A helical minibinder against a DUF4249 family protein

The starting design is an 80-residue minibinder that lays two helices against a DUF4249 family protein from Ignavibacteriota, whose sequence here may be one domain of the protein.

Target: MKILWTTTLSTLLLILLTGCDSTYEHVFIVENGLSEPITVEYMTLEIPSDSLYVRTIGAHQKDTIARKNAVRGRNEDAPDTYASFDEMTYFPLFRVRNMAGDTSTAPFRERTEWTYTLIEQDLGQYDLFVDTTDFR

Starting design: SPLLRQLRHLQLRRQLVRLAQRQFERERQHRFQEEREQRRRNQQQGQTQEEREEEELEFAREMIEINREMNEVIEQIERA

Structure prediction before any mutation:
Amino acid sequence: MKILWTTTLSTLLLILLTGCDSTYEHVFIVENGLSEPITVEYMTLEIPSDSLYVRTIGAHQKDTIARKNAVRGRNEDAPDTYASFDEMTYFPLFRVRNMAGDTSTAPFRERTEWTYTLIEQDLGQYDLFVDTTDFR
Amino acid sequence: SPLLRQLRHLQLRRQLVRLAQRQFERERQHRFQEEREQRRRNQQQGQTQEEREEEELEFAREMIEINREMNEVIEQIERA
């Protein structure tokens, strides 16, 4: 009985001390390379879902359009989560309009349209650059 | 278990919707490039922006619903 109690307490303490998870953040930034404002319309998988977000980004400005927190193993870098999917699955809807009201047909949901940068161990950044070639 | 079977069906459904959406997006982009070249030669029109945006919304809504259902099944599996 004493051995069982001490082994149980030691096992519980080791579990608490090792900690199996750590938090990290992904930030998603859109930079407007046009000389006029753009409007970014998007949905995310964040809870609550169903919200349509709308952001206006001024000429040659950038804005953080979304942030996502997640959990990963301790002492691991914030991962490029979307590389294995070849798409930005966090955004079931993502579109960009110019000032004329034209919606770009560029494939902004493809992972290759974004640049991933590890800013800190617990902070990864996705950057999308929008320019005139994204409109007809 | 029935919950695991349900999760596998939802994962398959999600993958099929994702593939359909990617195919739709690729065909739209390919058609847009073809229309641009044709416009230089003979000036033609493509699918309306409104029709394209409606299809995008339909895909997004379906993906959100699948994700919600999957989270509910995962919670049930974790409680079992």

None of these binders has been made or assayed, so all structures and effects on binding are predictions.

On helix 1, binder R18 and R22 form salt bridges with target E87, and binder E25 pairs with target R109. On helix 2, binder E53 and E56 pair with R97 and R95 on a target strand. Further along, binder L57, A60 and I64 cover a nonpolar patch made of target M43, P92 and L93.

The first mutant, R18I with Q29M, is computed to be unfavorable. In the starting design, binder R18 lies against target F85 while pairing with E87, and binder Q29 rests on target P107. Isoleucine cannot keep the salt bridge, which may be the cost, but the mutant has no reliable pose and the replacements cannot be judged separately.

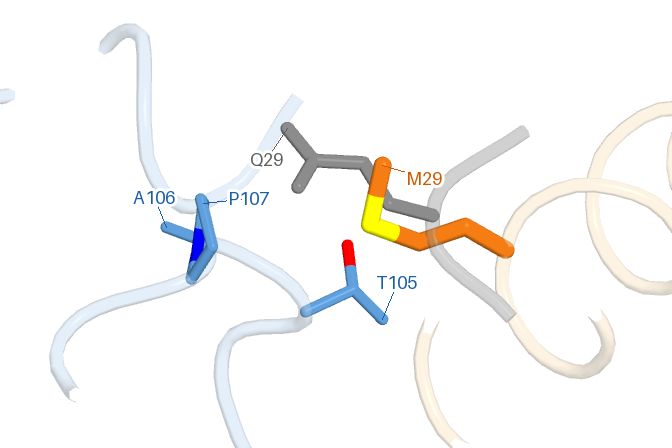
Q29M near target T105, A106 and P107, with the old side chain gray, the new one orange and the target's residues blue. These views use one predicted model apiece and draw its polar contacts as dashes; the text counts only contacts that most of the models share.

F32M with A60G also comes out unfavorable against the start. Binder F32 lies on target T105 and R136, and binder A60 on target P92 and L93. Glycine removes the packing methyl group and tends to loosen a helix, while methionine gives up a flat ring. Either could explain why the mutant finds no clear placement.

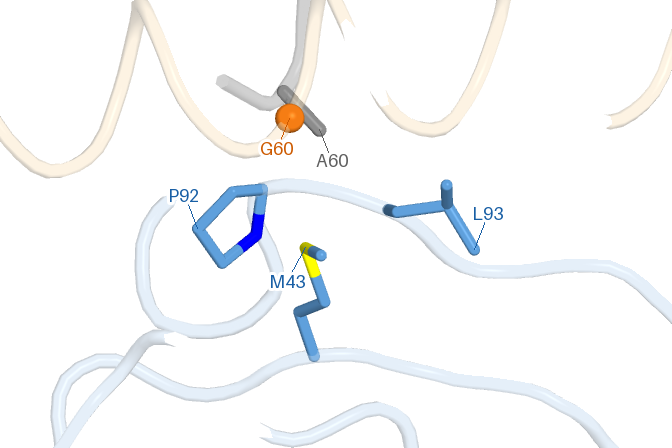
A60G beside target M43, P92 and L93.

E27I together with Q38E is computed to be favorable, and this becomes the best design so far. Neither helix 1 position had a steady target contact, and only I27 now grazes the target, at E87 and T89. The binder shifts, however. Its F24 settles on target F85 and its R31 reaches target E87 and E110, while the links from binder Q21 to target P92, E25 to R109 and F32 to T105 disappear. Removing a negative charge near E87 may help, though Q38E could contribute too.

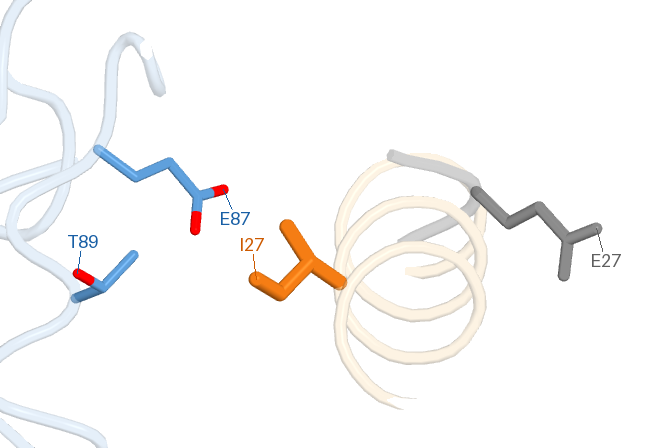
E27I near target E87 and T89, with the old binder laid onto the new pose.

Adding A20V and R52Q gives an unfavorable prediction. Binder A20 has no steady target contact, but R52 on helix 2 hydrogen-bonds to the backbone of target T103. The shorter glutamine may not reach that far, and valine suits a helix less well than alanine. The modelled pose is too uncertain to distinguish these explanations.

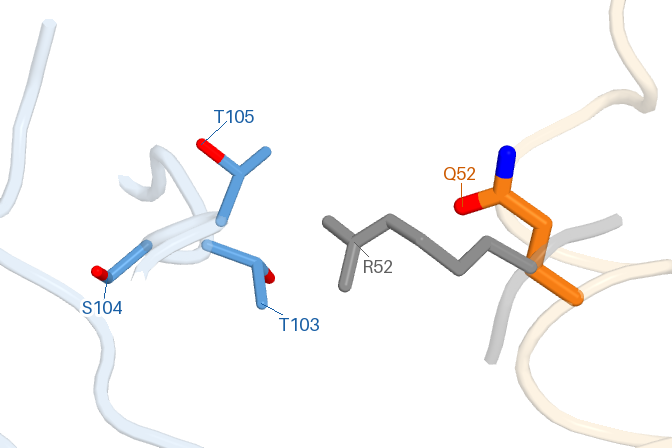
R52Q beside target T103, S104 and T105.

For Q21N with A60G, the computed effect is strongly unfavorable. Binder Q21 now packs against target W5, and asparagine shortens its reach, while glycine again takes away the methyl that meets target P92 and L93. No dependable pose emerges. Both glycine mutants fare poorly, although each carries another replacement.

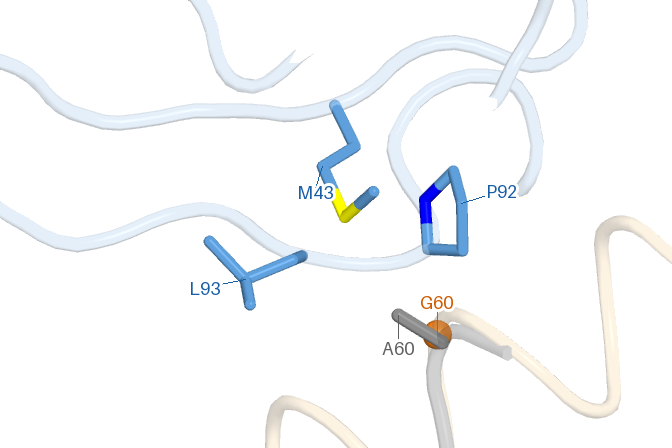
A60G near target M43, P92 and L93, with the variant laid onto the earlier pose.

R31Y alone is computed to be strongly unfavorable. Binder R31 forms salt bridges with target E87 and E110, which tyrosine cannot do, and the complex is no longer well defined. This acidic part of the target appears to need a positive partner.

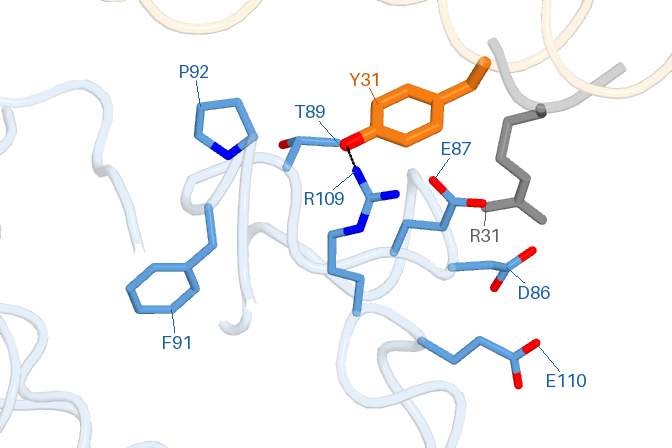
R31Y among target D86, E87, R109 and E110.

The pair L4P and R39F is computed to be strongly favorable and joins E27I and Q38E in the best design so far. Neither helix 1 position touches the target steadily, before or after, so contacts do not explain the gain. Proline is often tolerated in a helix's first turn, and an effect on the binder's own shape is possible, but neither replacement can be credited alone.

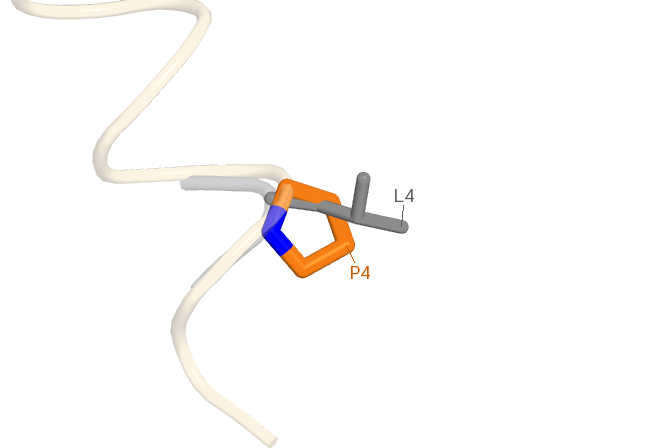
L4P, with the old binder laid onto the new pose and no target residue close enough to draw.

On that background, R31F with R68Y proves strongly unfavorable in the prediction, leaving no trustworthy pose. Binder R31 now pairs with target D86 as well as E87 and E110, and hydrogen-bonds to the D86 backbone. Binder R68 only brushes target S49. Phenylalanine offers neither charge nor a hydrogen-bond donor, so position 31 is the likelier cause.

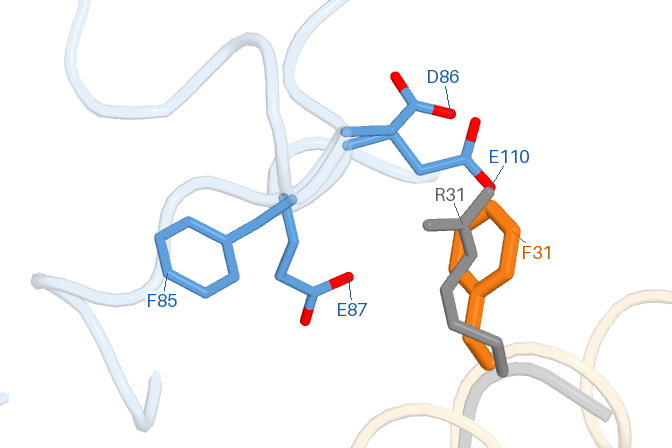
R31F near target F85, D86, E87 and E110, with the variant laid onto the earlier pose.

A60L with E78A is likewise computed to be strongly unfavorable. Binder E78 has no steady target contact, whereas A60 sits against target P92 and L93. The mutant cannot be placed with confidence, but leucine may be too bulky where the helix approaches so closely.

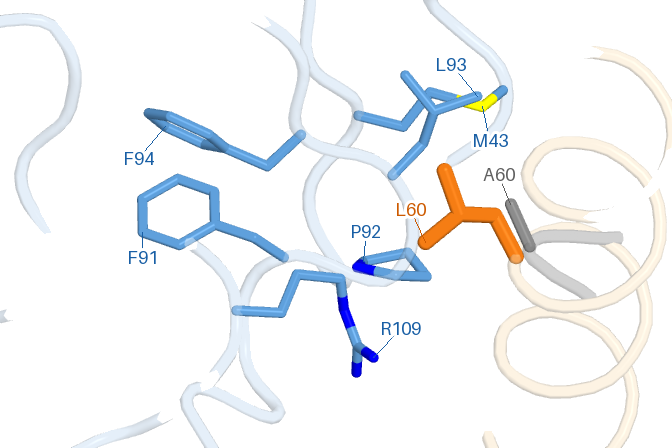
A60L near target F91, P92 and L93, with the variant laid onto the earlier pose.

Combining R41H and E53M has a strongly unfavorable computed effect. Binder R41 rests on target T105. Binder E53 lies along target R95, pairs with R97 and hydrogen-bonds to T103. Methionine could keep the packing but not the salt bridge, a plausible reason for the unresolved pose, although the histidine may share the blame.

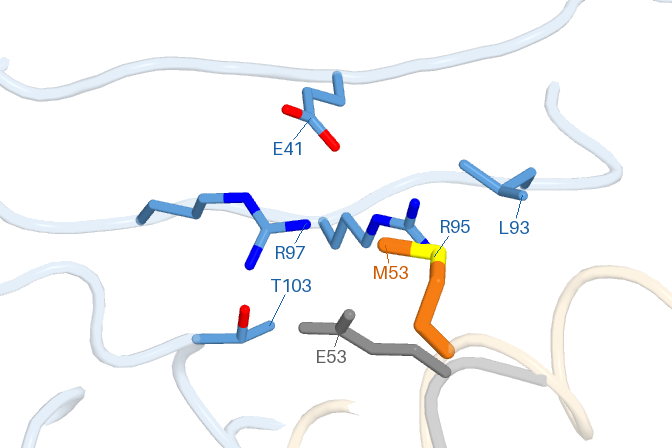
E53M near target R95, R97 and T103, with the variant laid onto the earlier pose.

R31N with A60M is predicted to be strongly unfavorable, again without a settled pose. Asparagine is polar but short and neutral, so it cannot reproduce the arginine's salt bridges to target D86, E87 and E110. Methionine, like leucine, may crowd target P92 and L93. The pattern suggests a need for charge at binder position 31 and a close fit at 60.

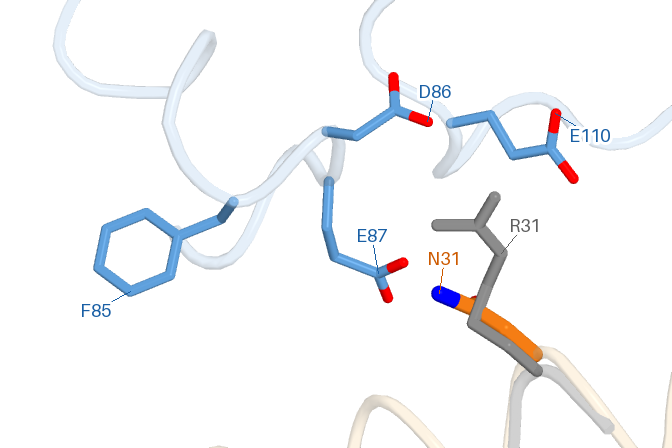
R31N near target D86, E87 and E110, with the variant laid onto the earlier pose.

The single replacement Q23E is computed to be favorable and is carried into the best design so far. Binder position 23 has no steady target contact with either side chain, so the effect seems indirect. The pose moves again. Binder R14 gains a salt bridge with target D21 and a hydrogen bond to the G19 backbone, and binder E25 comes to lie on target F85. Meanwhile binder I27 leaves target E87, and R31 gives up its salt bridges to D86 and E87, so those bridges belong to the earlier poses.

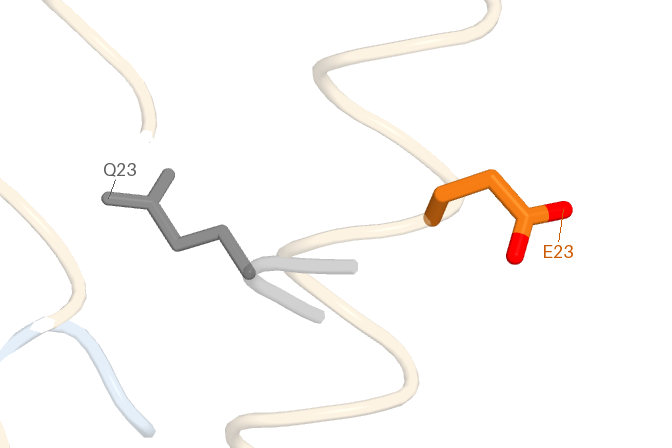
Q23E, with the old binder laid onto the new pose and no target residue close enough to draw.

With Q29M and F32Y, the prediction is strongly unfavorable. Binder Q29 now packs on target F85, E87 and T89 and hydrogen-bonds to the backbone of D86 and E87. Methionine keeps the packing on F85 and E87 but loses the rest. Binder F32 spans target E87, T89 and R109, whereas tyrosine touches only E87, adding a hydrogen bond there. Binder E25 and R28 also let go of target T89, and R28 of L45. The new bond apparently cannot offset this wider loosening.

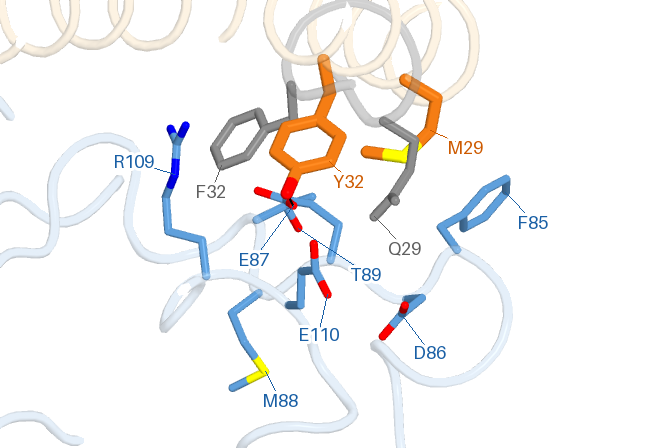
F32Y and Q29M against target F85, D86, E87, T89 and R109.

E56R with F59H is computed to be strongly unfavorable. Binder E56 pairs with target R95, and F59 just grazes target P92 and R109. Neither new side chain holds a steady contact. The binder shifts and its E53 picks up target R95, but contacts from binder R14 to target G19, R36 to E110 and Q49 to G101 are lost. Repulsion between the new arginine and R95 is a reasonable suspect, though it is not isolated here.

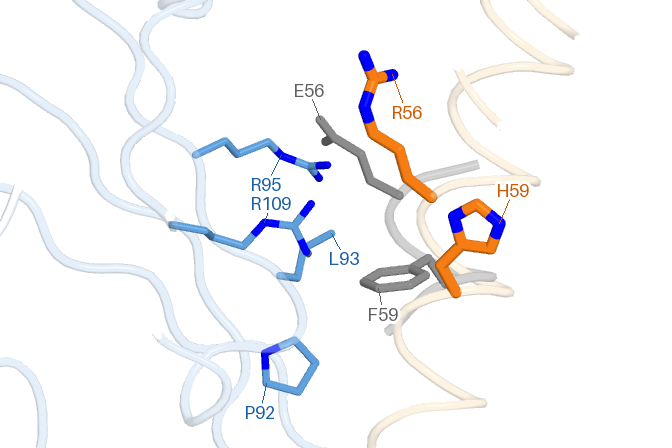
E56R and F59H near target P92, L93, R95 and R109.

By itself, F32E gives a strongly unfavorable prediction and an uncertain pose. It removes the ring that covers target E87, T89 and R109 and brings a negative charge close to E87. Both lost packing and repulsion may matter, and nearby R109 does not seem to compensate.

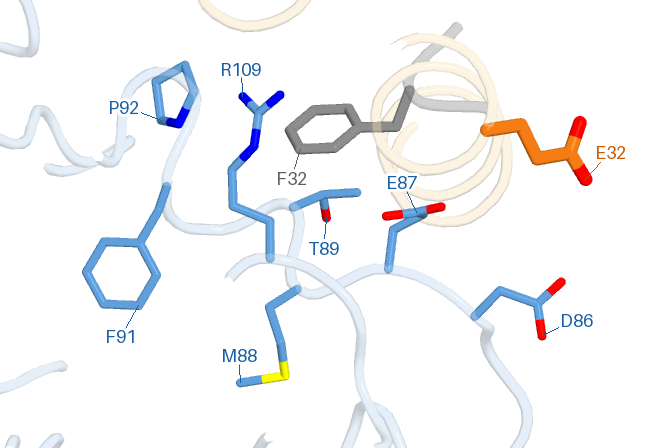
F32E near target E87, T89 and R109, with the variant laid onto the earlier pose.

The computed result for Q29L with E56Y is strongly unfavorable too. Leucine at binder position 29 cannot hydrogen-bond to the backbone of target D86 and E87, and tyrosine at 56 cannot form the salt bridge with target R95. With no convincing pose, either loss could be responsible.

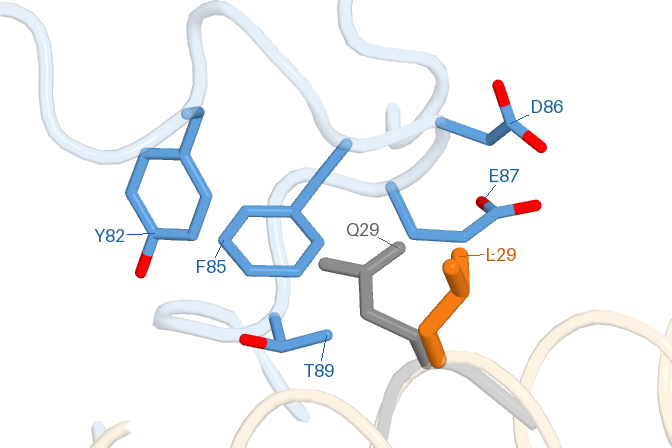
Q29L near target F85, D86, E87 and T89, with the variant laid onto the earlier pose.

Q49L is computed to be about neutral and is not kept. Binder Q49 packs on target T103 and hydrogen-bonds to it and to the G101 backbone, whereas leucine makes no steady contact. These bonds seem to add little, perhaps because water can satisfy the same groups.

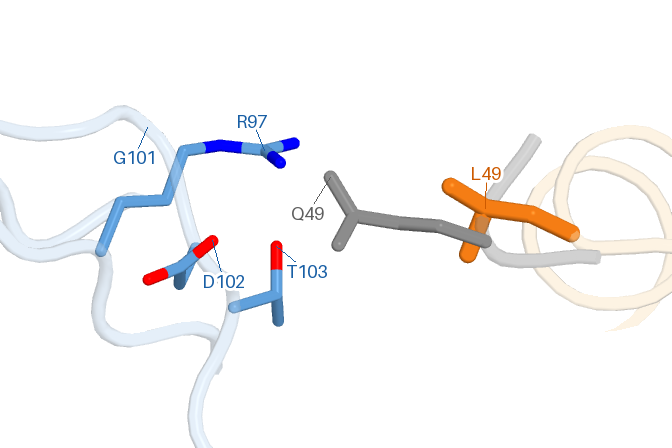
Q49L near target G101, D102 and T103.

The best design overall carries L4P, Q23E, E27I, Q38E and R39F. It is computed to be much more favorable than the start, with a confidently predicted interface.

Final design: SPLPRQLRHLQLRRQLVRLAQREFERIRQHRFQEEREEFRRNQQQGQTQEEREEEELEFAREMIEINREMNEVIEQIERA

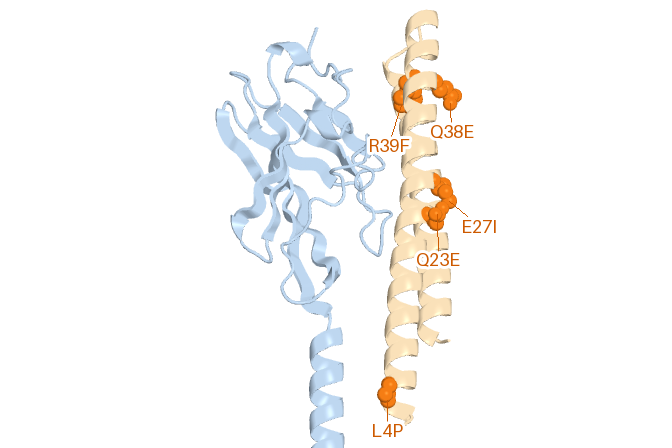
The final complex, with the target pale blue, the binder pale orange and the side chains that differ from the start as orange spheres.

The retained replacements all lie at positions that had no steady target contact. At the interface, the predictions favor a mixture of packing and polar bonds along target F85 to T89: a phenylalanine at binder position 32, a glutamine at 29 to bond with the loop backbone, and a positive charge facing E87 and E110. R36 supplies those salt bridges in the final pose, as R31 did earlier. Nearer the start of helix 1, binder R14 pairs with target D21, and L3 and L7 cover target L12, I15 and L16, though these positions were never varied.

On helix 2, the predictions favor glutamates at 53 and 56 opposite target R97 and R95, and alanine at 60 against target P92, with binder M63 and I64 extending the nonpolar contact. Q49 appears dispensable. They argue against an acid at 32 and against neutralizing the arginine that faces the acidic patch. More tentatively, since these changes always came in pairs, they argue against a nonpolar residue at 29, losing the acid at 53 or 56, and either glycine or a bulky side chain at 60.